The target is the epsilon chain of bacterial ATP synthase, a small subunit of the enzyme's central stalk. The site consists mainly of strands, which mix hydrophobic and charged side chains, together with an acidic stretch where a loop runs into a helix.

Target sequence: MANTFHCSVVTPERAVLETDATLVVFPAWDGEVGIMRGRAPLLTRMGIGLLRVKAEGGETLALYVDGGFAQMVDDKLTILTEQAKDPADLDPEEAQRLLAEAREMKATDPRAFQLRQAALERARVQRRLTSQ

The binder is a nanobody that starts as: EVQLVESGGGLVQPGGSLRLSCAASGFTFRLSSMSWVRQAPGKGLEWIGRISFFGRTKYNPSLKSLVTISRDNSKNTLYLQMNSLRAEDTATYYCARESIGFQDIGPEMDIWGQGTTVTVSS

Modelled complex:
């Protein structure tokens, strides 16, 4: 018996995924969040990493997401993200370049420090996702 | 019932070409990443390649020049095009649905077809 909720993943350009799901795991700003039917209402900022979906027929898929927001209400999960792309399209050379660039960023005030740490995290996530 | 059924195998001469099909039923095909795997007589399983939900393909580097994977979501069908076939390509060819782990365990194939046999011989 499947306990499903609707899952919608949207970028500014299009709806990337619309399906009924039994489980979604996504990166929040402070760790991973798991969603199942009947979860209490939730609004949280998205982190960087894999959004993983298990659908009603046992189908599984992963999308790379980078920031945005996640909302769960009335058994409908809505993910609004700037990017939702195939993890296989991540480029290990680009990940290495992003890491080098992030390491060179100056952190002269609290905002600059936050920007550098976010850049480091993005680069580390992409490097991890593209390694063997 | 979830099912994958391969077809299109048979006898082919060296240098020839063959297209295999994999008909899917009992699940939402368009959501799934799919793989082709083969097993030569007396050998272990060899991964050929995969196509993702997004349509992105990846191939075993040793086979990359010989194979092309495609899908037709409107027909719930996965394809494997093989060219320039050699005797060592003789094998049973399987399609499989990929399943990802929701923990640190890597991807697996959770549904397999029964396979179709390709024989490359003069």
């Amino acid at each position: 018996m499947a306990n499903t909720f609707h899952c919608s993943v949207v970028t500014p350009e299009r709806a990337v995924l619309e399906t009924d799901a039994t489980l979604v795991v996504f990166p929040a700003w402070d760790g991973e969040v798991g969603i199942m039917r009947g979860r209490a209402p939730l609004l949280t900022r998205m982190g960087i990493g894999l959004l993983r979906v298990k659908a009603e027929g046992g189908e599984t898929l992963a999308l790379y997401v980078d920031g945005g927001f996640a909302q769960m209400v009335d058994d409908k999960l809505t993910i609004l993200t700037e990017q939702a792309k195939d993890p296989a399209d991540l480029d290990p050379e680009e990940a290495q370049r992003l890491l080098a660039e992030a390491r060179e960023m100056k952190a002269t005030d609290p905002r600059a420090f936050q920007l550098r740490q976010a850049a480091l995290e993005r680069a580390r996530v992409q490097r991890r996702l593209t390694s063997q | 019932e979830v099912q994958l059924v391969e077809s299109g195998g048979g006898l082919v001469q060296p240098g020839g070409s063959l297209r295999l099909s994999c008909a899917a039923s009992g699940f939402t095909f368009r959501l799934s990443s799919m793989s082709w795997v083969r097993q030569a007589p007396g050998k272990g399983l060899e991964w050929i390649g995969r196509i993702s939900f997004f349509g992105r393909t990846k191939y075993n580097p040793s086979l990359k020049s010989l194979v092309t994977i495609s899908r037709d979501n409107s027909k719930n069908t996965l394809y494997l095009q093989m060219n320039s076939l050699r005797a060592e390509d003789t094998a049973t060819y399987y399609c499989a649905r990929e399943s990802i782990g929701f923990q640190d365990i890597g991807p697996e194939m959770d549904i397999w077809g029964q396979g179709t046999t390709v024989t490359v011989s003069s």

Residues are numbered sequentially along each chain, without an antibody numbering scheme. All structures and outcomes here are computed predictions, untested by experiment. Each mutant is made from and compared with the reference, meaning the best design so far.

## Mutant 1

Binder Q103, in CDR3, has no steady contact with the target. Does Q to W at position 103 improve binding, or is it a liability?

Prediction: It improves binding, and this mutant becomes the reference. W103 rests against target L23, so the gain probably comes from covering hydrophobic surface.

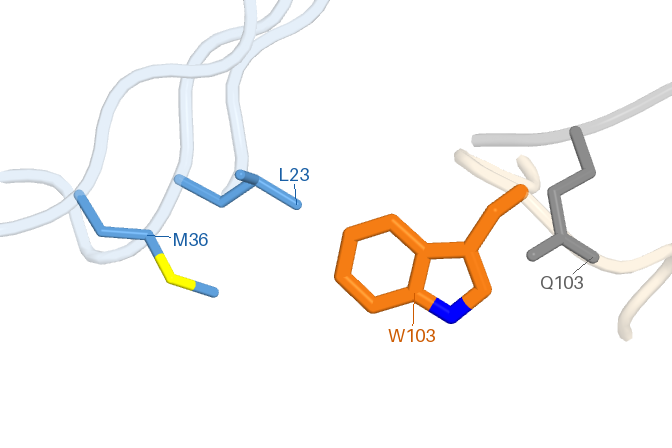
Q to W at position 103, with the old side chain gray, the new one orange, and target L23 and M36 blue. Only one of the repeated predictions is pictured each time, with dashes for its possible hydrogen bonds; only those that persist from model to model count as bonds in the text.

## Mutant 2

Binder F54, in CDR2, lies against target V16, L63, A84, K85 and D86. True or false: F to L at position 54 changes binding very little.

Prediction: False; modelled binding deteriorates sharply. Leucine gains a backbone hydrogen bond to target R14 but leaves A84 and D86, and binder R56 loses its salt bridge to target D89. In this setting, the smaller side chain may unsettle the loop.

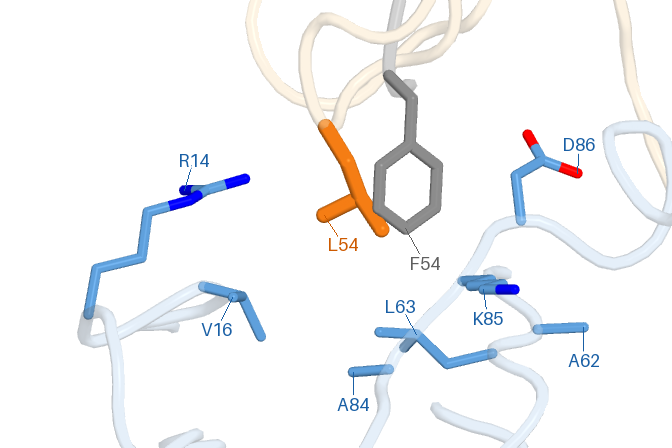
F to L at position 54, with target R14, V16, L63 and A84 to D86.

## Mutant 3

Binder G106, in CDR3, makes no lasting target contact. Say whether G to N at position 106 raises binding.

Prediction: It doesn't; it lowers predicted binding. N106 only grazes target Q132. Some contacts form elsewhere, but binder F27 and L31 leave target E59, and binder F53 leaves target L17, suggesting an indirect cost.

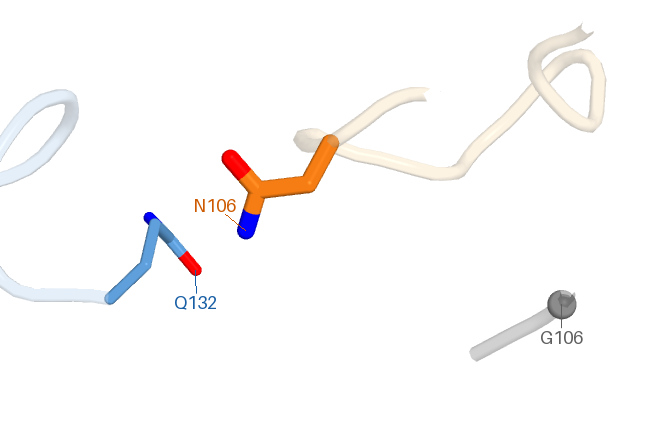
G to N at position 106 near target Q132, with the old binder overlaid on the new pose.

## Mutant 4

Binder R56, in CDR2, lies against target D89 and forms a salt bridge with it. Does R to G at position 56 improve binding, or is it a liability?

Prediction: It's a serious liability. Glycine scarcely reaches D89. Binder R50 picks up salt bridges to target D86 and D89, but these apparently cannot offset the lost arginine and a lost hydrogen bond from binder S52 to target D86.

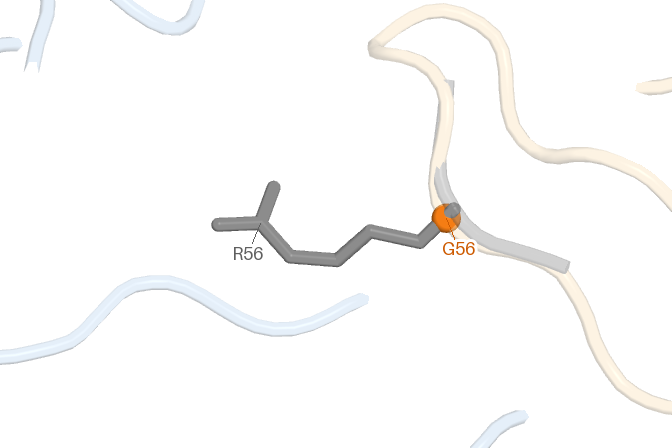
R to G at position 56, with the old binder overlaid on the new pose.

## Mutant 5

Binder F54 covers the patch around target V16 and L63, binder R56 pairs with target D89, and binder G101 has a backbone hydrogen bond to target R52. True or false: combining F to L at position 54, R to G at position 56 and G to S at position 101 changes binding very little.

Prediction: False; computed binding deteriorates. L54 keeps most of the patch, but G56 and S101 merely brush target D89 and T60, respectively. The drop is milder than for either of the first two mutations alone, so the costs do not simply add.

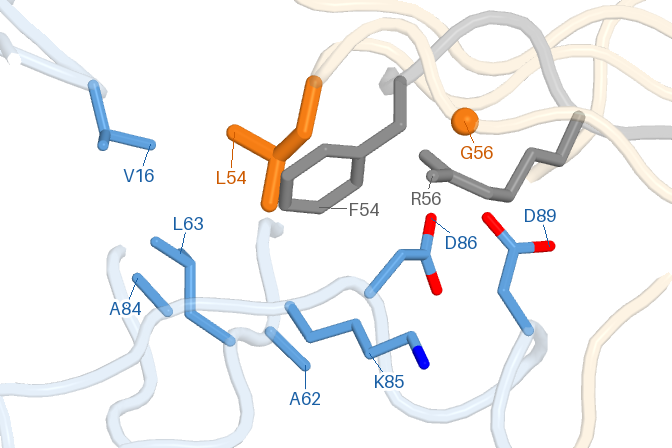
F to L at position 54 and R to G at position 56, with target V16, L63, K85, D86 and D89.

## Mutant 6

Binder R56 pairs with target D89, binder I100 touches target R52, T60 and L61, and binder W103 covers target L23. Say whether R to G at position 56, I to L at position 100 and W to G at position 103 together raise binding.

Prediction: They don't; they lower predicted binding. L100 keeps a backbone hydrogen bond to target T60 and trades R52 for A62, while both glycines make little contact. Losing two large side chains is a plausible cause, though no mutation is isolated.

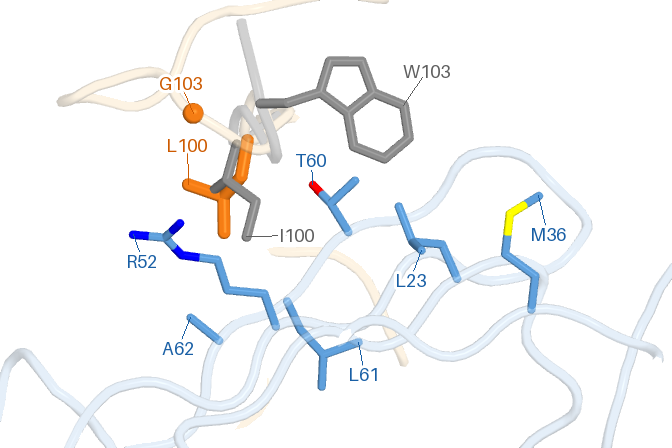
I to L at position 100 and W to G at position 103, with target L23, R52 and T60 to A62.

## Mutant 7

Binder S32, in CDR1, grazes target E59, binder F54 covers the target's V16 and L63 patch, and binder G106 has no steady partner. Do S to Y at position 32, F to L at position 54 and G to N at position 106 improve binding, or are they a liability?

Prediction: They improve modelled binding, and all three enter the reference. Y32 lies against target E59, L54 gains a backbone hydrogen bond to target R14, and N106 skims target Q132. Binder S33 now bonds to target D86, and binder R50 pairs with target D86 and D89. Since the other two mutations each hurt alone, Y32 may be decisive, but it is never tested by itself.

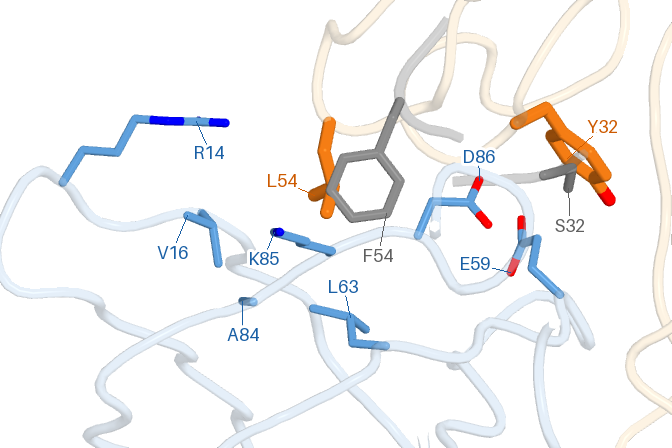
S to Y at position 32 and F to L at position 54, with target R14, V16, E59, L63 and K85.

## Mutant 8

Binder R56 still touches target D89, now without a salt bridge, and sits near target K85. True or false: compared with this reference, R to G at position 56 changes binding very little.

Prediction: False; predicted binding improves, and G56 is carried forward. Binder S52 regains its hydrogen bond to target D86. Removing the arginine probably relieves repulsion from the positive K85, whereas in mutant 4 the same mutation sacrifices a salt bridge.

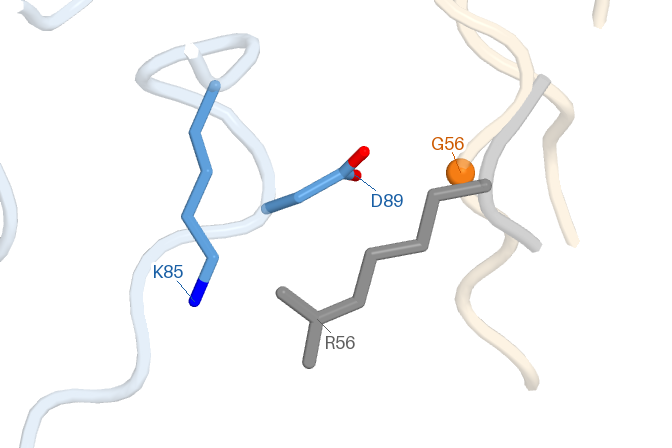
R to G at position 56, with target K85 and D89.

## Mutant 9

Binder R50 pairs with target D86 and D89, binder F53 covers target L61 and L63, and binder I100 lies along target T60 to A62. Say whether R to F at position 50, F to Y at position 53 and I to M at position 100 raise binding.

Prediction: They don't; computed binding falls steeply. F50 meets target A88, Y53 hydrogen bonds to the backbone of target A62, and M100 loses target T60. Phenylalanine cannot pair with the aspartates, a likely cost, although the other mutations may contribute.

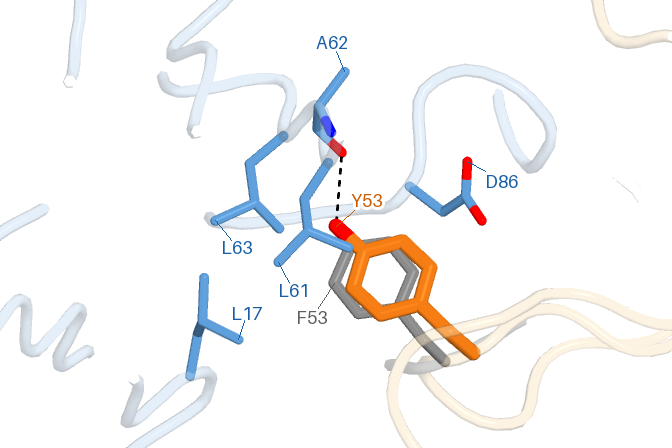
F to Y at position 53, with target L17, L61, A62, L63 and D86.

## Mutant 10

Binder L54 touches target V16, L63 and K85, binder K58 bonds to the backbone of target A88, and binder I100 spans target T60 to A62. Do L to F at position 54, K to Y at position 58 and I to L at position 100 improve binding, or are they a liability?

Prediction: They're a major liability. F54 trades target V16 for D86, while Y58 and L100 make only glancing contact. Binder R50 also loses target D89, so the damage may be spread across several positions.

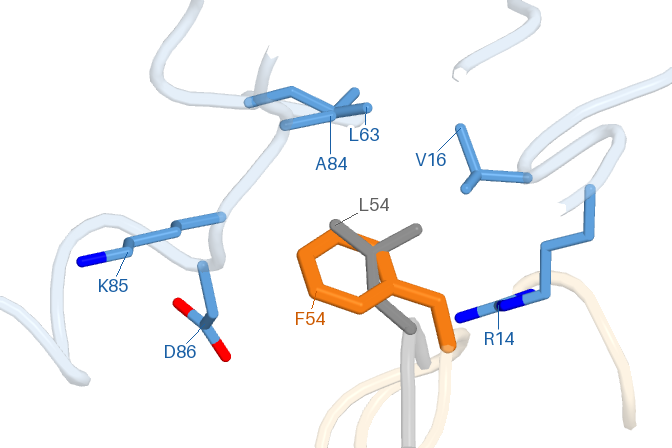
L to F at position 54, with target R14, V16, L63, K85 and D86.

## Mutant 11

Binder Y32 rests on target E59. True or false: Y to R at position 32 changes binding very little.

Prediction: False; modelled binding deteriorates. R32 keeps the contact and adds a salt bridge, but binder T28 loses its hydrogen bond to E59. The new charge pair may not repay the cost of ordering and partly dehydrating a flexible arginine.

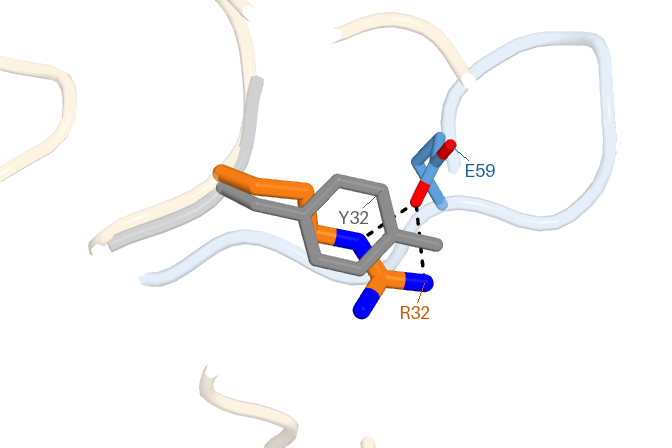
Y to R at position 32, with target E59.

## Mutant 12

Binder L54 sits on target V16, L63 and K85, binder I100 on target T60 to A62, and binder I105 on target L50, A62 and P87. Say whether L to F at position 54, I to L at position 100 and I to G at position 105 raise binding.

Prediction: They don't; predicted binding is far lower. F54 adds target D86, but L100 retains only target T60, and G105 has no steady contact. Lost hydrophobic packing in CDR3 is a likely explanation, though the three effects cannot be separated.

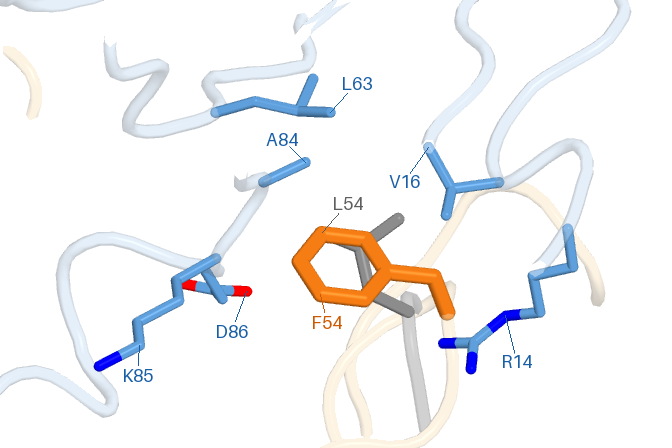
L to F at position 54, beside target R14, V16, L63 and A84 to D86.

## Mutant 13

Binder L54 touches target V16, L63 and K85, with a backbone hydrogen bond to R14. Does L to W at position 54 improve binding, or is it a liability?

Prediction: It's a liability. W54 keeps those contacts and adds packing against target R14 and D86. However, binder S52 loses its bond to D86 and binder I105 leaves target A62, suggesting that the bulky ring shifts the fit.

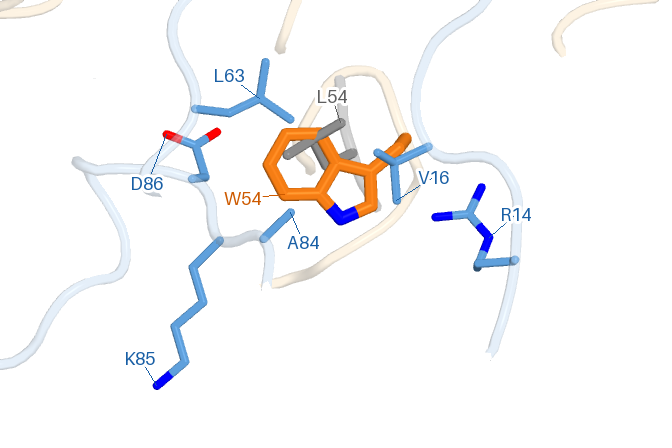
L to W at position 54, with target R14, V16, L63, K85 and D86.

## Mutant 14

Binder S52 bonds to target D86, binder F102 nestles among target L23, V25, R52, V53, K54 and T60, and binder W103 now leans on target R52. True or false: S to H at position 52, F to M at position 102 and W to E at position 103 together change binding very little.

Prediction: False; computed binding deteriorates greatly. M102 keeps the same partners, E103 has no steady one, and H52 touches D86 without the hydrogen bond. Binder S33 and R50 lose their links to target D86 and D89, respectively, so a disrupted polar network may contribute.

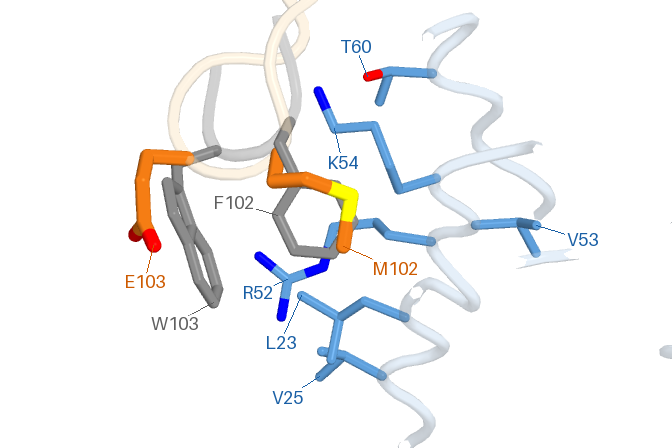
F to M at position 102 and W to E at position 103, with target L23, V25, R52 to K54 and T60.

## Mutant 15

Binder T28, in CDR1, hydrogen bonds to target E59. Say whether T to N at position 28 raises binding.

Prediction: It doesn't; predicted binding is about flat, and the reference stays. N28 hardly reaches E59, which suggests that this hydrogen bond is worth little.

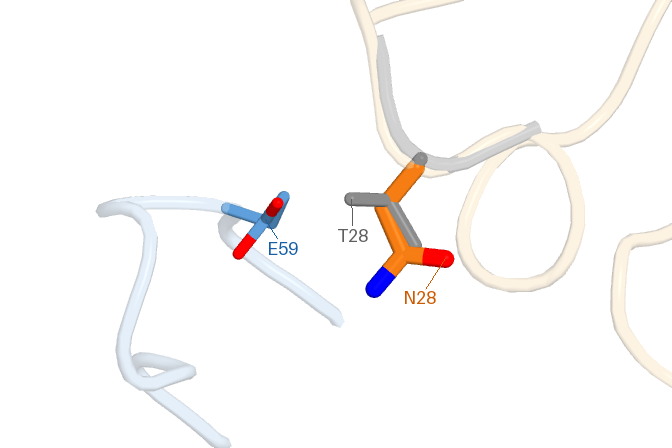
T to N at position 28, with target E59.

## Mutant 16

Binder W103 leans on target R52. Does W to E at position 103, by itself, improve binding, or is it a liability?

Prediction: Neither; it's roughly neutral, and W103 stays. E103 forms a salt bridge with R52, and binder P107 meets target A88, plausibly compensating for the lost ring. This mutation alone therefore does not explain mutant 14.

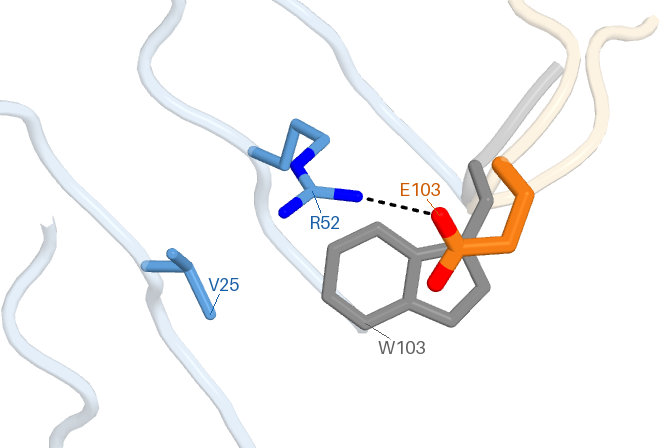
W to E at position 103, with target V25 and R52.

## Mutant 17

Binder S33, in CDR1, hydrogen bonds to target D86. True or false: S to K at position 33 changes binding very little.

Prediction: False; modelled binding deteriorates severely. K33 forms a salt bridge with D86, but binder S52 loses its bond there and binder I105 loses target A62. Lysine is probably too long for this crowded spot, despite its complementary charge.

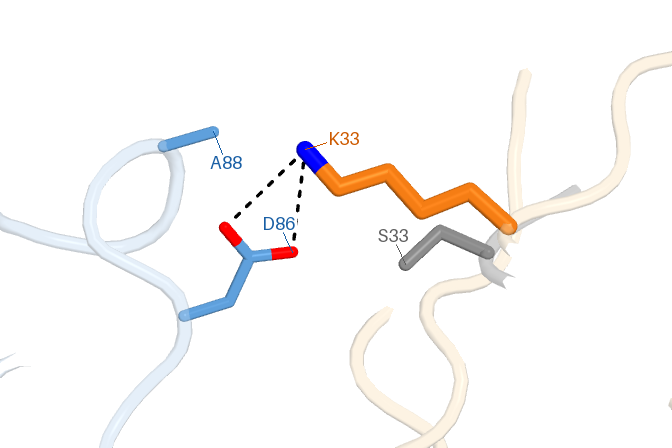
S to K at position 33, with target D86 and A88.

## Mutant 18

Binder T28 offers a hydrogen bond to target E59. Say whether T to S at position 28 raises binding.

Prediction: It doesn't; expected binding is essentially unchanged, and T28 stays. Serine preserves the bond, so threonine's methyl group appears dispensable.

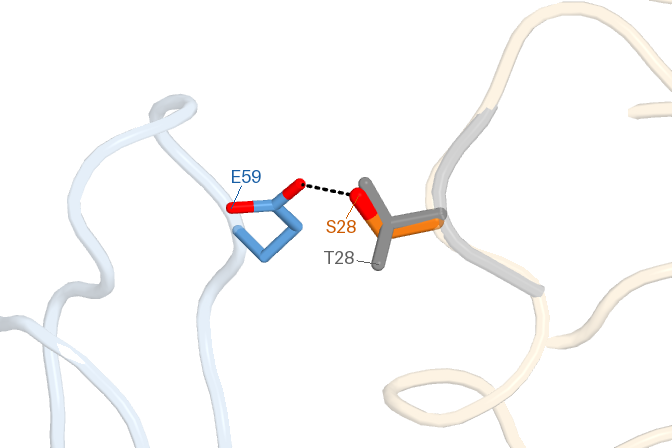
T to S at position 28, with target E59.

## What the predictions favor

The best design is mutant 8, whose predicted binding is far better than that of the start. It carries Y32, L54, G56, W103 and N106, and its interface is modelled with confidence.

Final sequence: EVQLVESGGGLVQPGGSLRLSCAASGFTFRLYSMSWVRQAPGKGLEWIGRISFLGGTKYNPSLKSLVTISRDNSKNTLYLQMNSLRAEDTATYYCARESIGFWDINPEMDIWGQGTTVTVSS

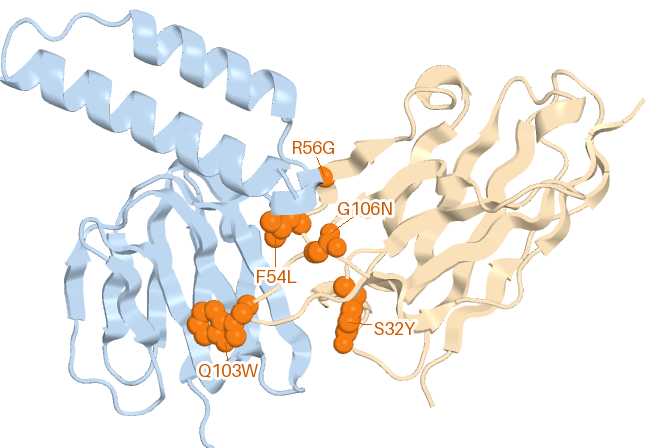
The whole final complex, with the target pale blue, the binder pale orange and side chains that differ from the start as orange spheres.

On the target's strands, the predictions favor hydrophobic side chains: binder F53 and L54 around target L63, binder I100 and I105 around target A62, and binder F102 beside target L23 and V25. The evidence for F53, I100, F102 and I105 comes only from contacts and combined mutations. Binder position 54 depends on its surroundings, with phenylalanine preferred early and leucine beating tryptophan later.

At target D86 and D89, they favor a network of binder R50 and the small hydroxyl side chains of S33 and S52. Glycine suits binder position 56 only in the setting where arginine there has lost its salt bridge and lies near target K85. Beside target E59, tyrosine is preferred to arginine at binder position 32. Binder position 28 accepts threonine, serine or asparagine, and 103 accepts tryptophan or glutamate.

The predictions argue against stripping hydrophobic packing from CDR3, crowding target D86, and adding long cationic side chains at binder positions 32 or 33, where a new salt bridge comes at the expense of existing contacts.